# Side-chain swaps in a minibinder against release factor glutamine methyltransferase

Target, release factor glutamine methyltransferase from Alphaproteobacteria: MEIGRLYRSVRNRFREAGLETPDLDARLLVSAALDLPVSALLLQEHERSDEASVELANSHAEKRLAGMPVGRILGEREFYGRRFLLNAATLEPRPDTETLIDAVLARCDPKSAPVLCDIGTGTGAIAVTLLAELPLSRMVAVDLAPDALRCALLNAEQHHVTNRLLPVCADYTSALRPAAGNAEWAGFDWVVSNPPYIRTAVLQDLSREVVQHDPELALDGGEDGLEAYRIIVADAAHLLRKEGRIALEIGFDQAADLKNQLRHHGFGAIEIIRDLSGNDRVVLAQKL

Starting minibinder, 92 residues: DEDELEEIIEIFESQLQFLMEFLDAGDLFPLIEVLIDLAKNAKNPSDAVDELSKKVKKEQKEDGGFSEAVITNLLVIVEFVRRRVEAAAERR

Structure prediction before any mutation:
Amino acid sequence: MEIGRLYRSVRNRFREAGLETPDLDARLLVSAALDLPVSALLLQEHERSDEASVELANSHAEKRLAGMPVGRILGEREFYGRRFLLNAATLEPRPDTETLIDAVLARCDPKSAPVLCDIGTGTGAIAVTLLAELPLSRMVAVDLAPDALRCALLNAEQHHVTNRLLPVCADYTSALRPAAGNAEWAGFDWVVSNPPYIRTAVLQDLSREVVQHDPELALDGGEDGLEAYRIIVADAAHLLRKEGRIALEIGFDQAADLKNQLRHHGFGAIEIIRDLSGNDRVVLAQKL
Amino acid sequence: DEDELEEIIEIFESQLQFLMEFLDAGDLFPLIEVLIDLAKNAKNPSDAVDELSKKVKKEQKEDGGFSEAVITNLLVIVEFVRRRVEAAAERR
Repeated sequence: MEIGRLYRSVRNRFREAGLETPDLDARLLVSAALDLPVSALLLQEHERSDEASVELANSHAEKRLAGMPVGRILGEREFYGRRFLLNAATLEPRPDTETLIDAVLARCDPKSAPVLCDIGTGTGAIAVTLLAELPLSRMVAVDLAPDALRCALLNAEQHHVTNRLLPVCADYTSALRPAAGNAEWAGFDWVVSNPPYIRTAVLQDLSREVVQHDPELALDGGEDGLEAYRIIVADAAHLLRKEGRIALEIGFDQAADLKNQLRHHGFGAIEIIRDLSGNDRVVLAQKL
Repeated sequence: DEDELEEIIEIFESQLQFLMEFLDAGDLFPLIEVLIDLAKNAKNPSDAVDELSKKVKKEQKEDGGFSEAVITNLLVIVEFVRRRVEAAAERR
């Protein structure tokens, strides 16, 4: 079967099923089954695929049609132009989270050597991306789940940033303490996080692929969706250096609550950044 | 492979230095000597890493030993070292 015919077959099945992004999903799943870059689907469309690759592409398609996300099928997801491995303990990185990366990078000198903390690092998508984009930076990547940190370390190794990343297994930042007698440690330059912010009652209404394939710990933000934020903002107030910054991904309806929490803990210069859809996505603030 | 062992030791040292900087962990550099000695006496690197894990867990149980937070994070680092040892063995 020609590569182009295989792709169009899978794409059409996804379109008929009403998937949200049928063409993209088909490109990702078919290219992976052929072990080719996505661009090759067009450039090599008249070349023939072998029977094993066709069977694998159809197997991927069947899993996707049954509701499995593309990243779970492949065990990986692209984020900010980089491939990230996934496991059962990690949230699949979303394109919306790239807004957080952009917001941080826009406020960093690329020649600087910031020390950052990523709370709830998951796959390490935020941590590894910031390390790769800021070659002199250092990162403390925190997660409660040891298996998530294992995934983050694999991703750090894949992107050659392992020597600048410290994995910390802790409930938020409870384990982070400056060494006794280190009078020169002024705190982090940045605290960043994409924490769980979905209200517990709302989790039951989410789509099957979100609820059944992503860990609940990565999604559940408590009764009001703000439980993680209260802890992170308080921790950041203690861990940031003077004039250090916090950057948080937020839900579309949380900006007012987050502004209030940040002001209560002595943060100023508060900014709200919207994603491409016009929804509030990131809050930035500076420790005064 | 001697070059591979040196790389593993460098990664372990870098991670211990980070841990000491950000956790109140005390001096962890003696653990590097433990890893080197275990690697010299082990038939394979996986056995050396297993023994290191046991020694780290033992420190949790002793008075004046590492805190639970330090032990937990040392075990995360040891697991990363195991991953590198296993990947090296697969390449052979």

The target site centres on a largely hydrophobic strand, Leu165 to Cys169. Beside it lie a helix bearing Arg150, Leu153, Leu154 and Glu157, and a nonpolar patch that includes Val115, Val140, Trp185 and Phe188. Binder helix 1 meets the strand and the patch, while binder helix 4 spans the strand and the target helix. Throughout, residues numbered above 100 belong to the target and the rest to the binder.

All structures and outcomes here are computed predictions, untested by experiment. Each variant is built on, and compared with, the best design so far, called the reference.

## 1. p.Asn73Thr

The swap p.Asn73Thr, in binder helix 4, is predicted to improve binding greatly. Both residues touch target Val168 and hydrogen-bond to the Cys169 backbone, so the local contacts do not readily explain the gain. Threonine may hold its polar group in place more rigidly. Elsewhere, binder Ile11 now reaches Thr162 and Leu23 reaches Val168. This variant becomes the reference.

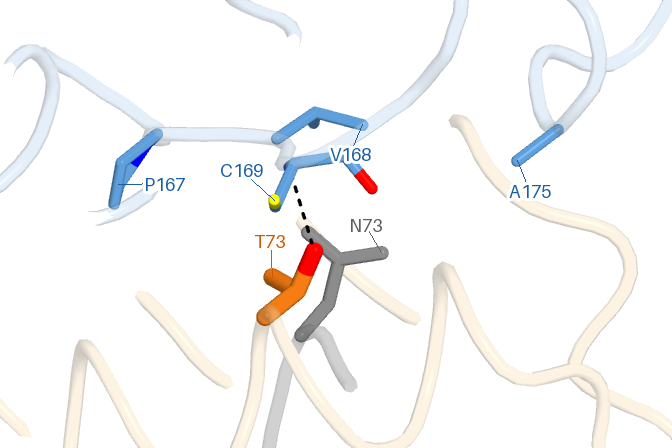
The p.Asn73Thr swap, with the old side chain gray, the new one orange, and target Pro167, Val168, Cys169 and Ala175 blue. Dashes in these pictures mark polar contacts in a single prediction; the text counts only contacts that most of the models share.

## 2. p.Thr73Val

At the same position, p.Thr73Val is predicted to impair binding severely. Valine has nearly the shape of threonine and still rests against target Val168, but a methyl replaces the hydroxyl, removing the hydrogen bond to the Cys169 backbone. So close a comparison suggests that this bond matters. Thr73 stays.

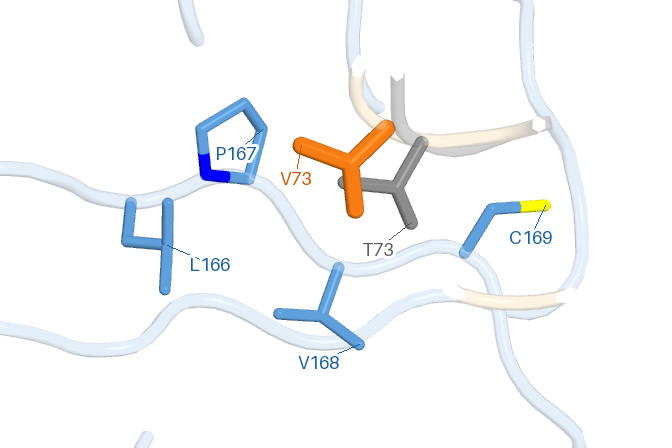
The p.Thr73Val swap beside target Leu166, Pro167, Val168 and Cys169.

## 3. p.Glu21Gln and p.Phe80Val

Pairing p.Glu21Gln in helix 1 with p.Phe80Val in helix 4 is predicted to impair binding sharply. Neutral Gln21 makes a hydrogen bond to target Arg138 where glutamate made a salt bridge. Val80 keeps Leu153 but falls short of Glu157 and Thr162, which the phenyl ring reached. Either loss could be responsible, and neither swap is kept.

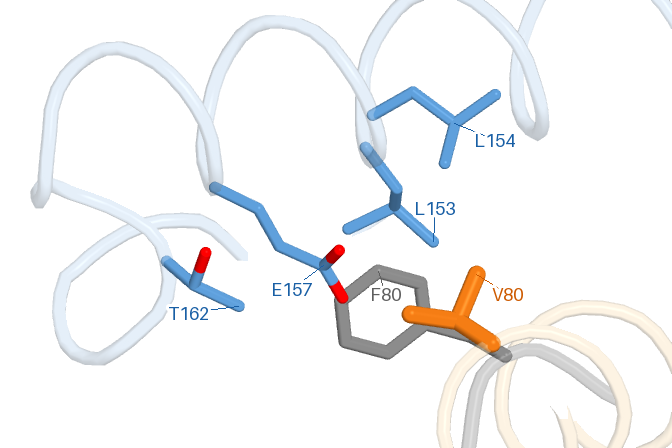
The p.Phe80Val swap with target Leu153, Leu154, Glu157 and Thr162.

## 4. p.Arg84Tyr

On its own, p.Arg84Tyr in helix 4 is predicted to impair binding greatly. Arginine lies against target Glu157 and forms a salt bridge with it, whereas uncharged tyrosine only grazes it. The bridge from binder Glu79 to Arg150 also disappears. Charge pairing along the target helix appears valuable, and the reference retains Arg84.

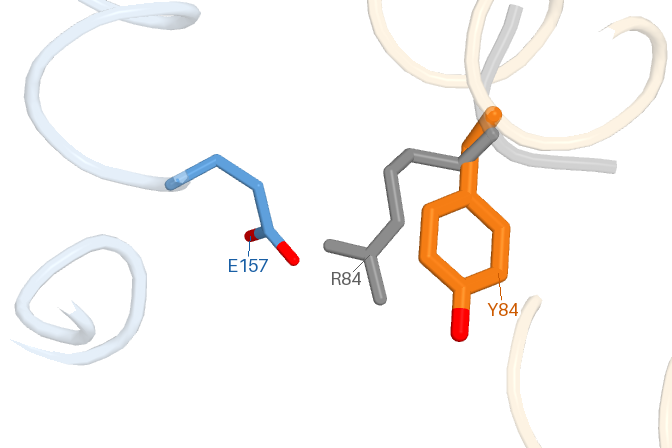
The p.Arg84Tyr swap next to target Glu157.

## 5. p.Glu79Asp and p.Phe80His

Together, the helix 4 swaps p.Glu79Asp and p.Phe80His are predicted to improve binding. The shorter Asp79 keeps the salt bridge to target Arg150, though it no longer packs against that residue. His80 retains Leu153 and Glu157 and trades Thr162 for Leu154. A polar ring plausibly suits a surface that mixes leucines with a carboxylate, but the effects of the swaps cannot be separated. Both enter the reference.

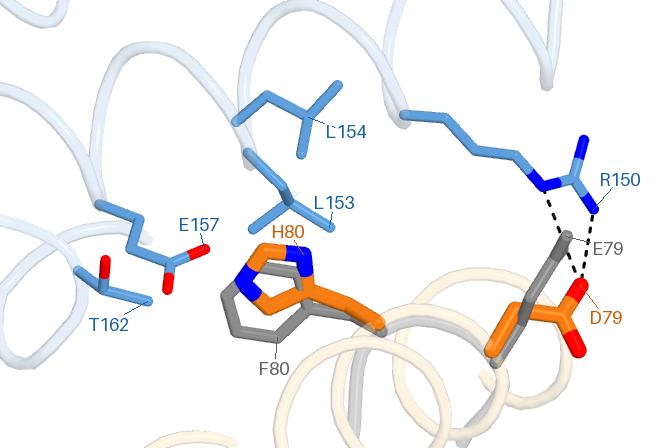
The p.Glu79Asp and p.Phe80His swaps among target Arg150, Leu153, Leu154, Glu157 and Thr162.

## 6. p.Leu19Glu and p.Leu23Gln

A variant with p.Leu19Glu in helix 1 and p.Leu23Gln in the following loop is predicted to impair binding severely. Leu19 covered target Leu166, while glutamate merely brushes Ala179. Leu23 touched Val168 and Ala175 and made a backbone hydrogen bond to Arg177, while glutamine finds no lasting partner. The binder also shifts on the target, probably because polar groups are poorly suited to this greasy surface. Both leucines stay.

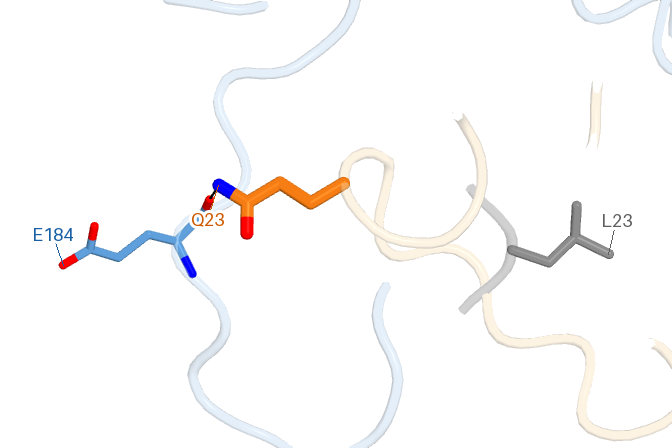
The p.Leu23Gln swap and target Glu184, with the old binder superimposed on the new pose.

## 7. p.Thr73Met

Lengthening the side chain with p.Thr73Met is predicted to impair binding. Methionine contacts target Pro167 as well as Val168, but loses the hydrogen bond to the Cys169 backbone. As with valine, nonpolar contact seems an inadequate substitute for the hydroxyl. The reference is unchanged.

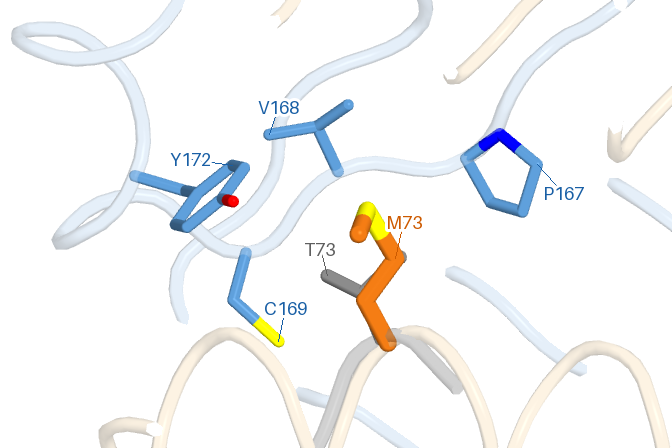
The p.Thr73Met swap near target Pro167, Val168, Cys169 and Tyr172.

## 8. p.Ile77Trp and p.Asp79Trp

Placing p.Ile77Trp and p.Asp79Trp in helix 4 is predicted to impair binding. Ile77 sat against target Pro167, yet the larger Trp77 makes no consistent contact. Trp79 lies on Arg150 and Leu154 at the cost of the salt bridge. In helix 1, Ile11 loses Thr162 and Asn163, which hints that the added bulk disturbs the fit further away. Both swaps are dropped.

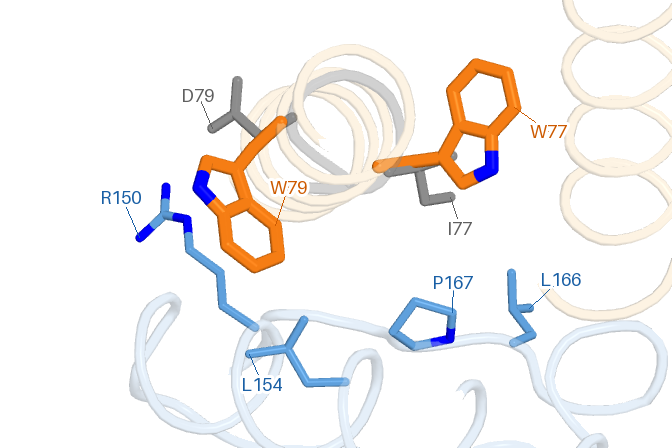
The p.Ile77Trp and p.Asp79Trp swaps with target Arg150, Leu154, Leu166 and Pro167.

## 9. p.Phe18Met and p.Arg83Met

The combination of p.Phe18Met in helix 1 and p.Arg83Met in helix 4 is predicted to improve binding. Met18 gives up target Arg138 but keeps Arg164, Leu165 and Leu166, and Met83 touches Leu154 as arginine did. Hydrogen bonds appear from binder Gln15 to the Thr162 backbone and from His80 to Glu157.

A flexible Met18 may let its helix settle on the strand, and a nonpolar Met83 may better match the target leucine, though neither is tested alone. Both are carried forward.

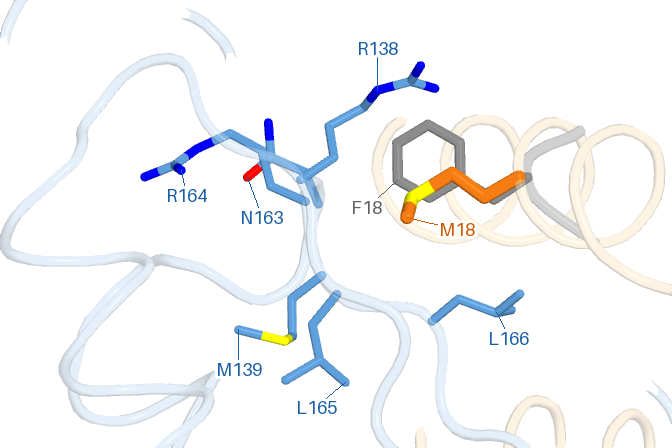
The p.Phe18Met swap beside target Arg138, Arg164, Leu165 and Leu166.

## 10. p.Gln15Arg and p.Val76Ile

Introducing p.Gln15Arg in helix 1 with p.Val76Ile in helix 4 is predicted to impair binding greatly. Arg15 preserves the hydrogen bonds to the backbone of target Thr162 and Leu165 and bonds further with Thr162. Ile76 keeps Pro146 and Leu149 while exchanging Arg150 for Cys169. These changes hardly explain the outcome. However, binder Phe22 loses Arg138 and Phe188, and Thr73 loses Val168, so the larger side chains may unsettle the wider fit. The reference stands.

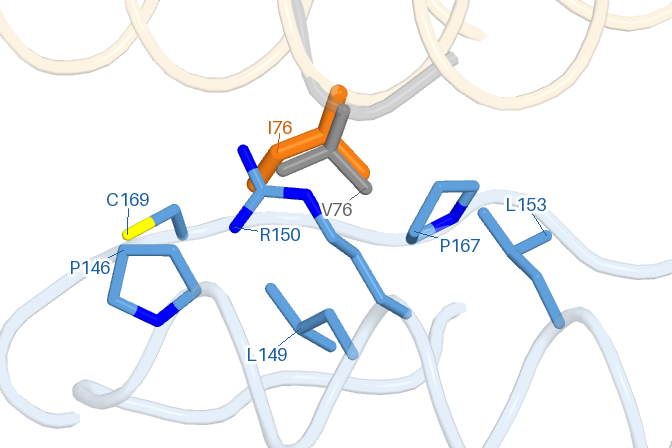
The p.Val76Ile swap among target Pro146, Leu149, Arg150 and Cys169.

## 11. p.Leu23Tyr and p.Arg84Ile

The loop swap p.Leu23Tyr, joined by p.Arg84Ile in helix 4, is predicted to impair binding. Tyr23 meets target Ala175 instead of Val168. Ile84 still touches Glu157 but cannot pair with its charge, and binder His80 loses its hydrogen bond to the same glutamate. This agrees with variant 4, although Tyr23 may share the blame. Neither is retained.

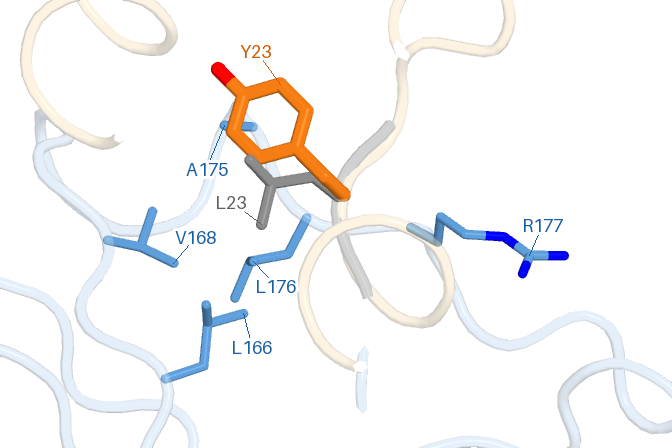
The p.Leu23Tyr swap near target Val168, Ala175, Leu176 and Arg177.

## 12. p.Ile11Gln and p.Met18Tyr

Within helix 1, p.Ile11Gln plus p.Met18Tyr is predicted to impair binding. Gln11 holds target Thr162 but loses Asn163. Tyr18 adds Arg138 to methionine's contacts, much as phenylalanine had it, while binder Ser14 stops packing against Asn163 and Gln15 loses its bond to the Thr162 backbone. A ring at position 18 may hinder those neighbours, but Gln11 could also be the cause. Ile11 and Met18 remain.

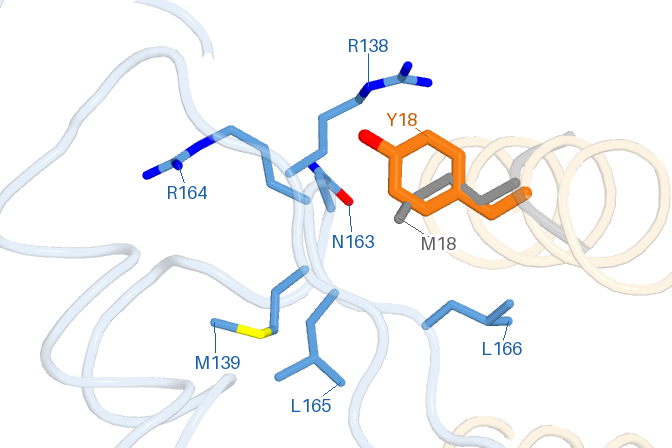
The p.Met18Tyr swap with target Arg138, Asn163, Arg164, Leu165 and Leu166.

## 13. p.Thr73Val and p.Asp79Glu

Combining p.Thr73Val with the reversion p.Asp79Glu is predicted to impair binding. Val73 touches target Pro167 and Val168 but again lacks the bond to Cys169. Glu79 only skims Arg150, losing the salt bridge that aspartate made. Glutamate did form that bridge in an earlier reference, so its behaviour seems to depend on context. Both swaps are set aside.

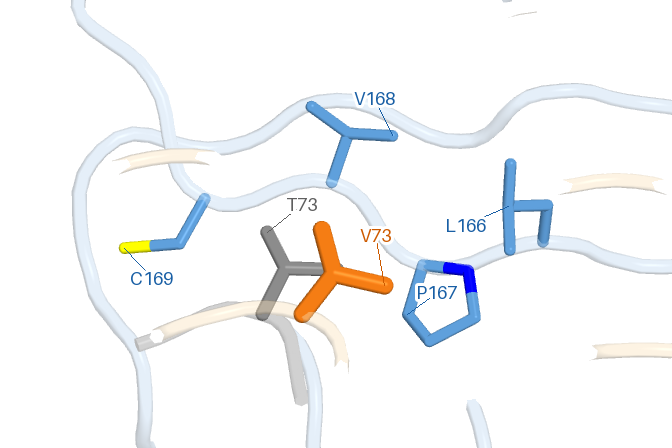
The p.Thr73Val swap against target residues Leu166 to Cys169.

## 14. p.Met18Val and p.Ala69Thr

With p.Ala69Thr in helix 4, p.Met18Val in helix 1 is predicted to impair binding sharply. Valine loses methionine's packing along target Arg164 to Leu166, making only glancing contact with Arg138 and Leu166, and binder Ser14 loses its bond to the Asn163 backbone. Thr69 gains contact with Ala170 and sits more firmly on Ala175. That leaves the short valine as the likelier, though unproven, cause. The reference keeps Met18 and Ala69.

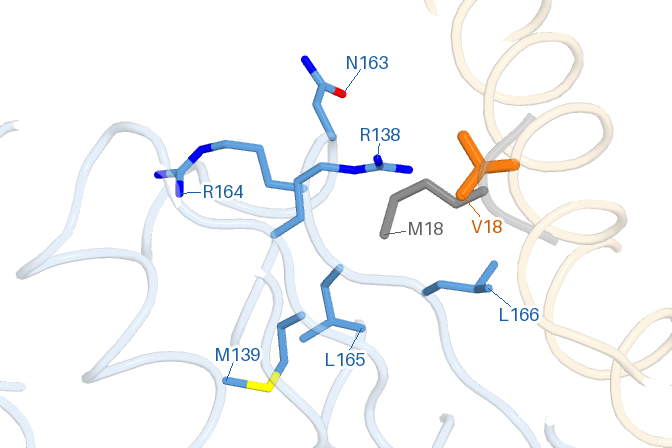
The p.Met18Val swap beside target Arg138, Arg164, Leu165 and Leu166.

## 15. p.Glu21Asp and p.Val76Pro

The pair p.Glu21Asp and p.Val76Pro is predicted to impair binding severely. Asp21 maintains the salt bridge to target Arg138, but the backbone hydrogen bond to Arg177 is gone. Pro76 retains Leu149 and loses Pro146 and Arg150. Proline also lacks the amide hydrogen that a helix relies on and may distort helix 4, although its effect is not isolated. Neither swap is adopted.

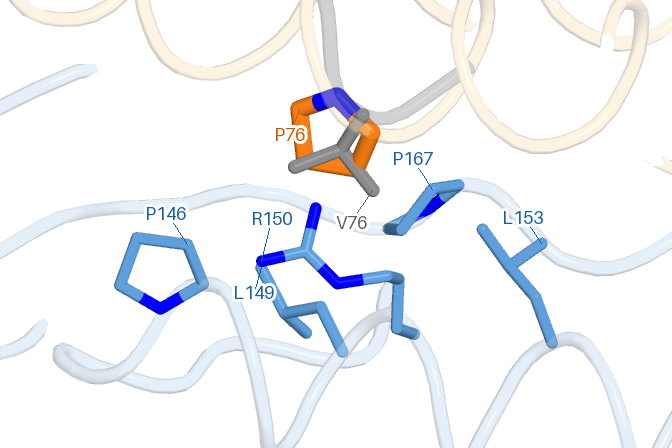
The p.Val76Pro swap among target Pro146, Leu149, Arg150, Leu153 and Pro167.

## 16. p.Met18Val and p.Thr73Val

Bringing p.Met18Val and p.Thr73Val together is predicted to impair binding greatly. The binder cannot be placed reliably on the target, so its new contacts are unknown. In the reference, Met18 covers target Arg164 to Leu166 and Thr73 bonds to Cys169, suggesting that these swaps loosen the hold on both ends of the strand. Both are rejected.

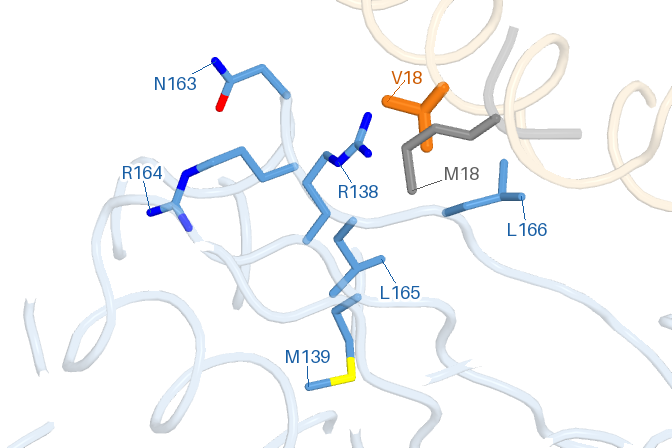
The p.Met18Val swap shown with target Arg138, Met139 and Asn163 to Leu166.

## The best design and what the target favors

The best design is variant 9: DEDELEEIIEIFESQLQMLMEFLDAGDLFPLIEVLIDLAKNAKNPSDAVDELSKKVKKEQKEDGGFSEAVITTLLVIVDHVRMRVEAAAERR

It carries p.Phe18Met, p.Asn73Thr, p.Glu79Asp, p.Phe80His and p.Arg83Met. Together these are predicted to improve binding greatly over the start, and the interface is modelled with confidence.

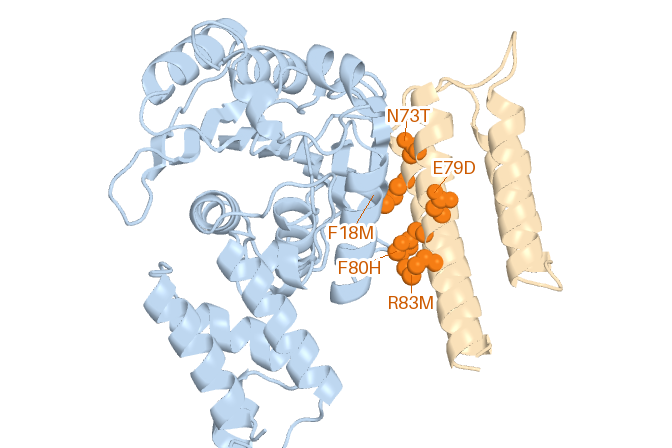
The final complex, with the target pale blue, the binder pale orange and side chains that differ from the start as orange spheres.

Along binder helix 1 and its loop, the predictions favor hydrophobic side chains at Ile11, Met18, Leu19, Phe22 and Leu23. Phe22 occupies the patch around target Trp185 and Phe188, though it is never varied. Ser14 and Gln15 supply hydrogen bonds to the target backbone, and Glu21 pairs with Arg138.

On helix 4, the clearest preference is for threonine at position 73, a compact side chain whose hydroxyl can reach the Cys169 backbone. Modest hydrophobic residues fit positions 76 and 77. Facing the target helix, the favored set is Asp79 opposite Arg150, a polar ring at His80, Met83 against Leu154, and Arg84 opposite Glu157.

The predictions disfavor nonpolar replacements for Thr73 and loss of the charge at Arg84. Paired swaps also argue, less directly, against polar residues at 19 and 23, valine at 18 or 80, proline at 76, and extra bulk at 15, 76, 77 or 79.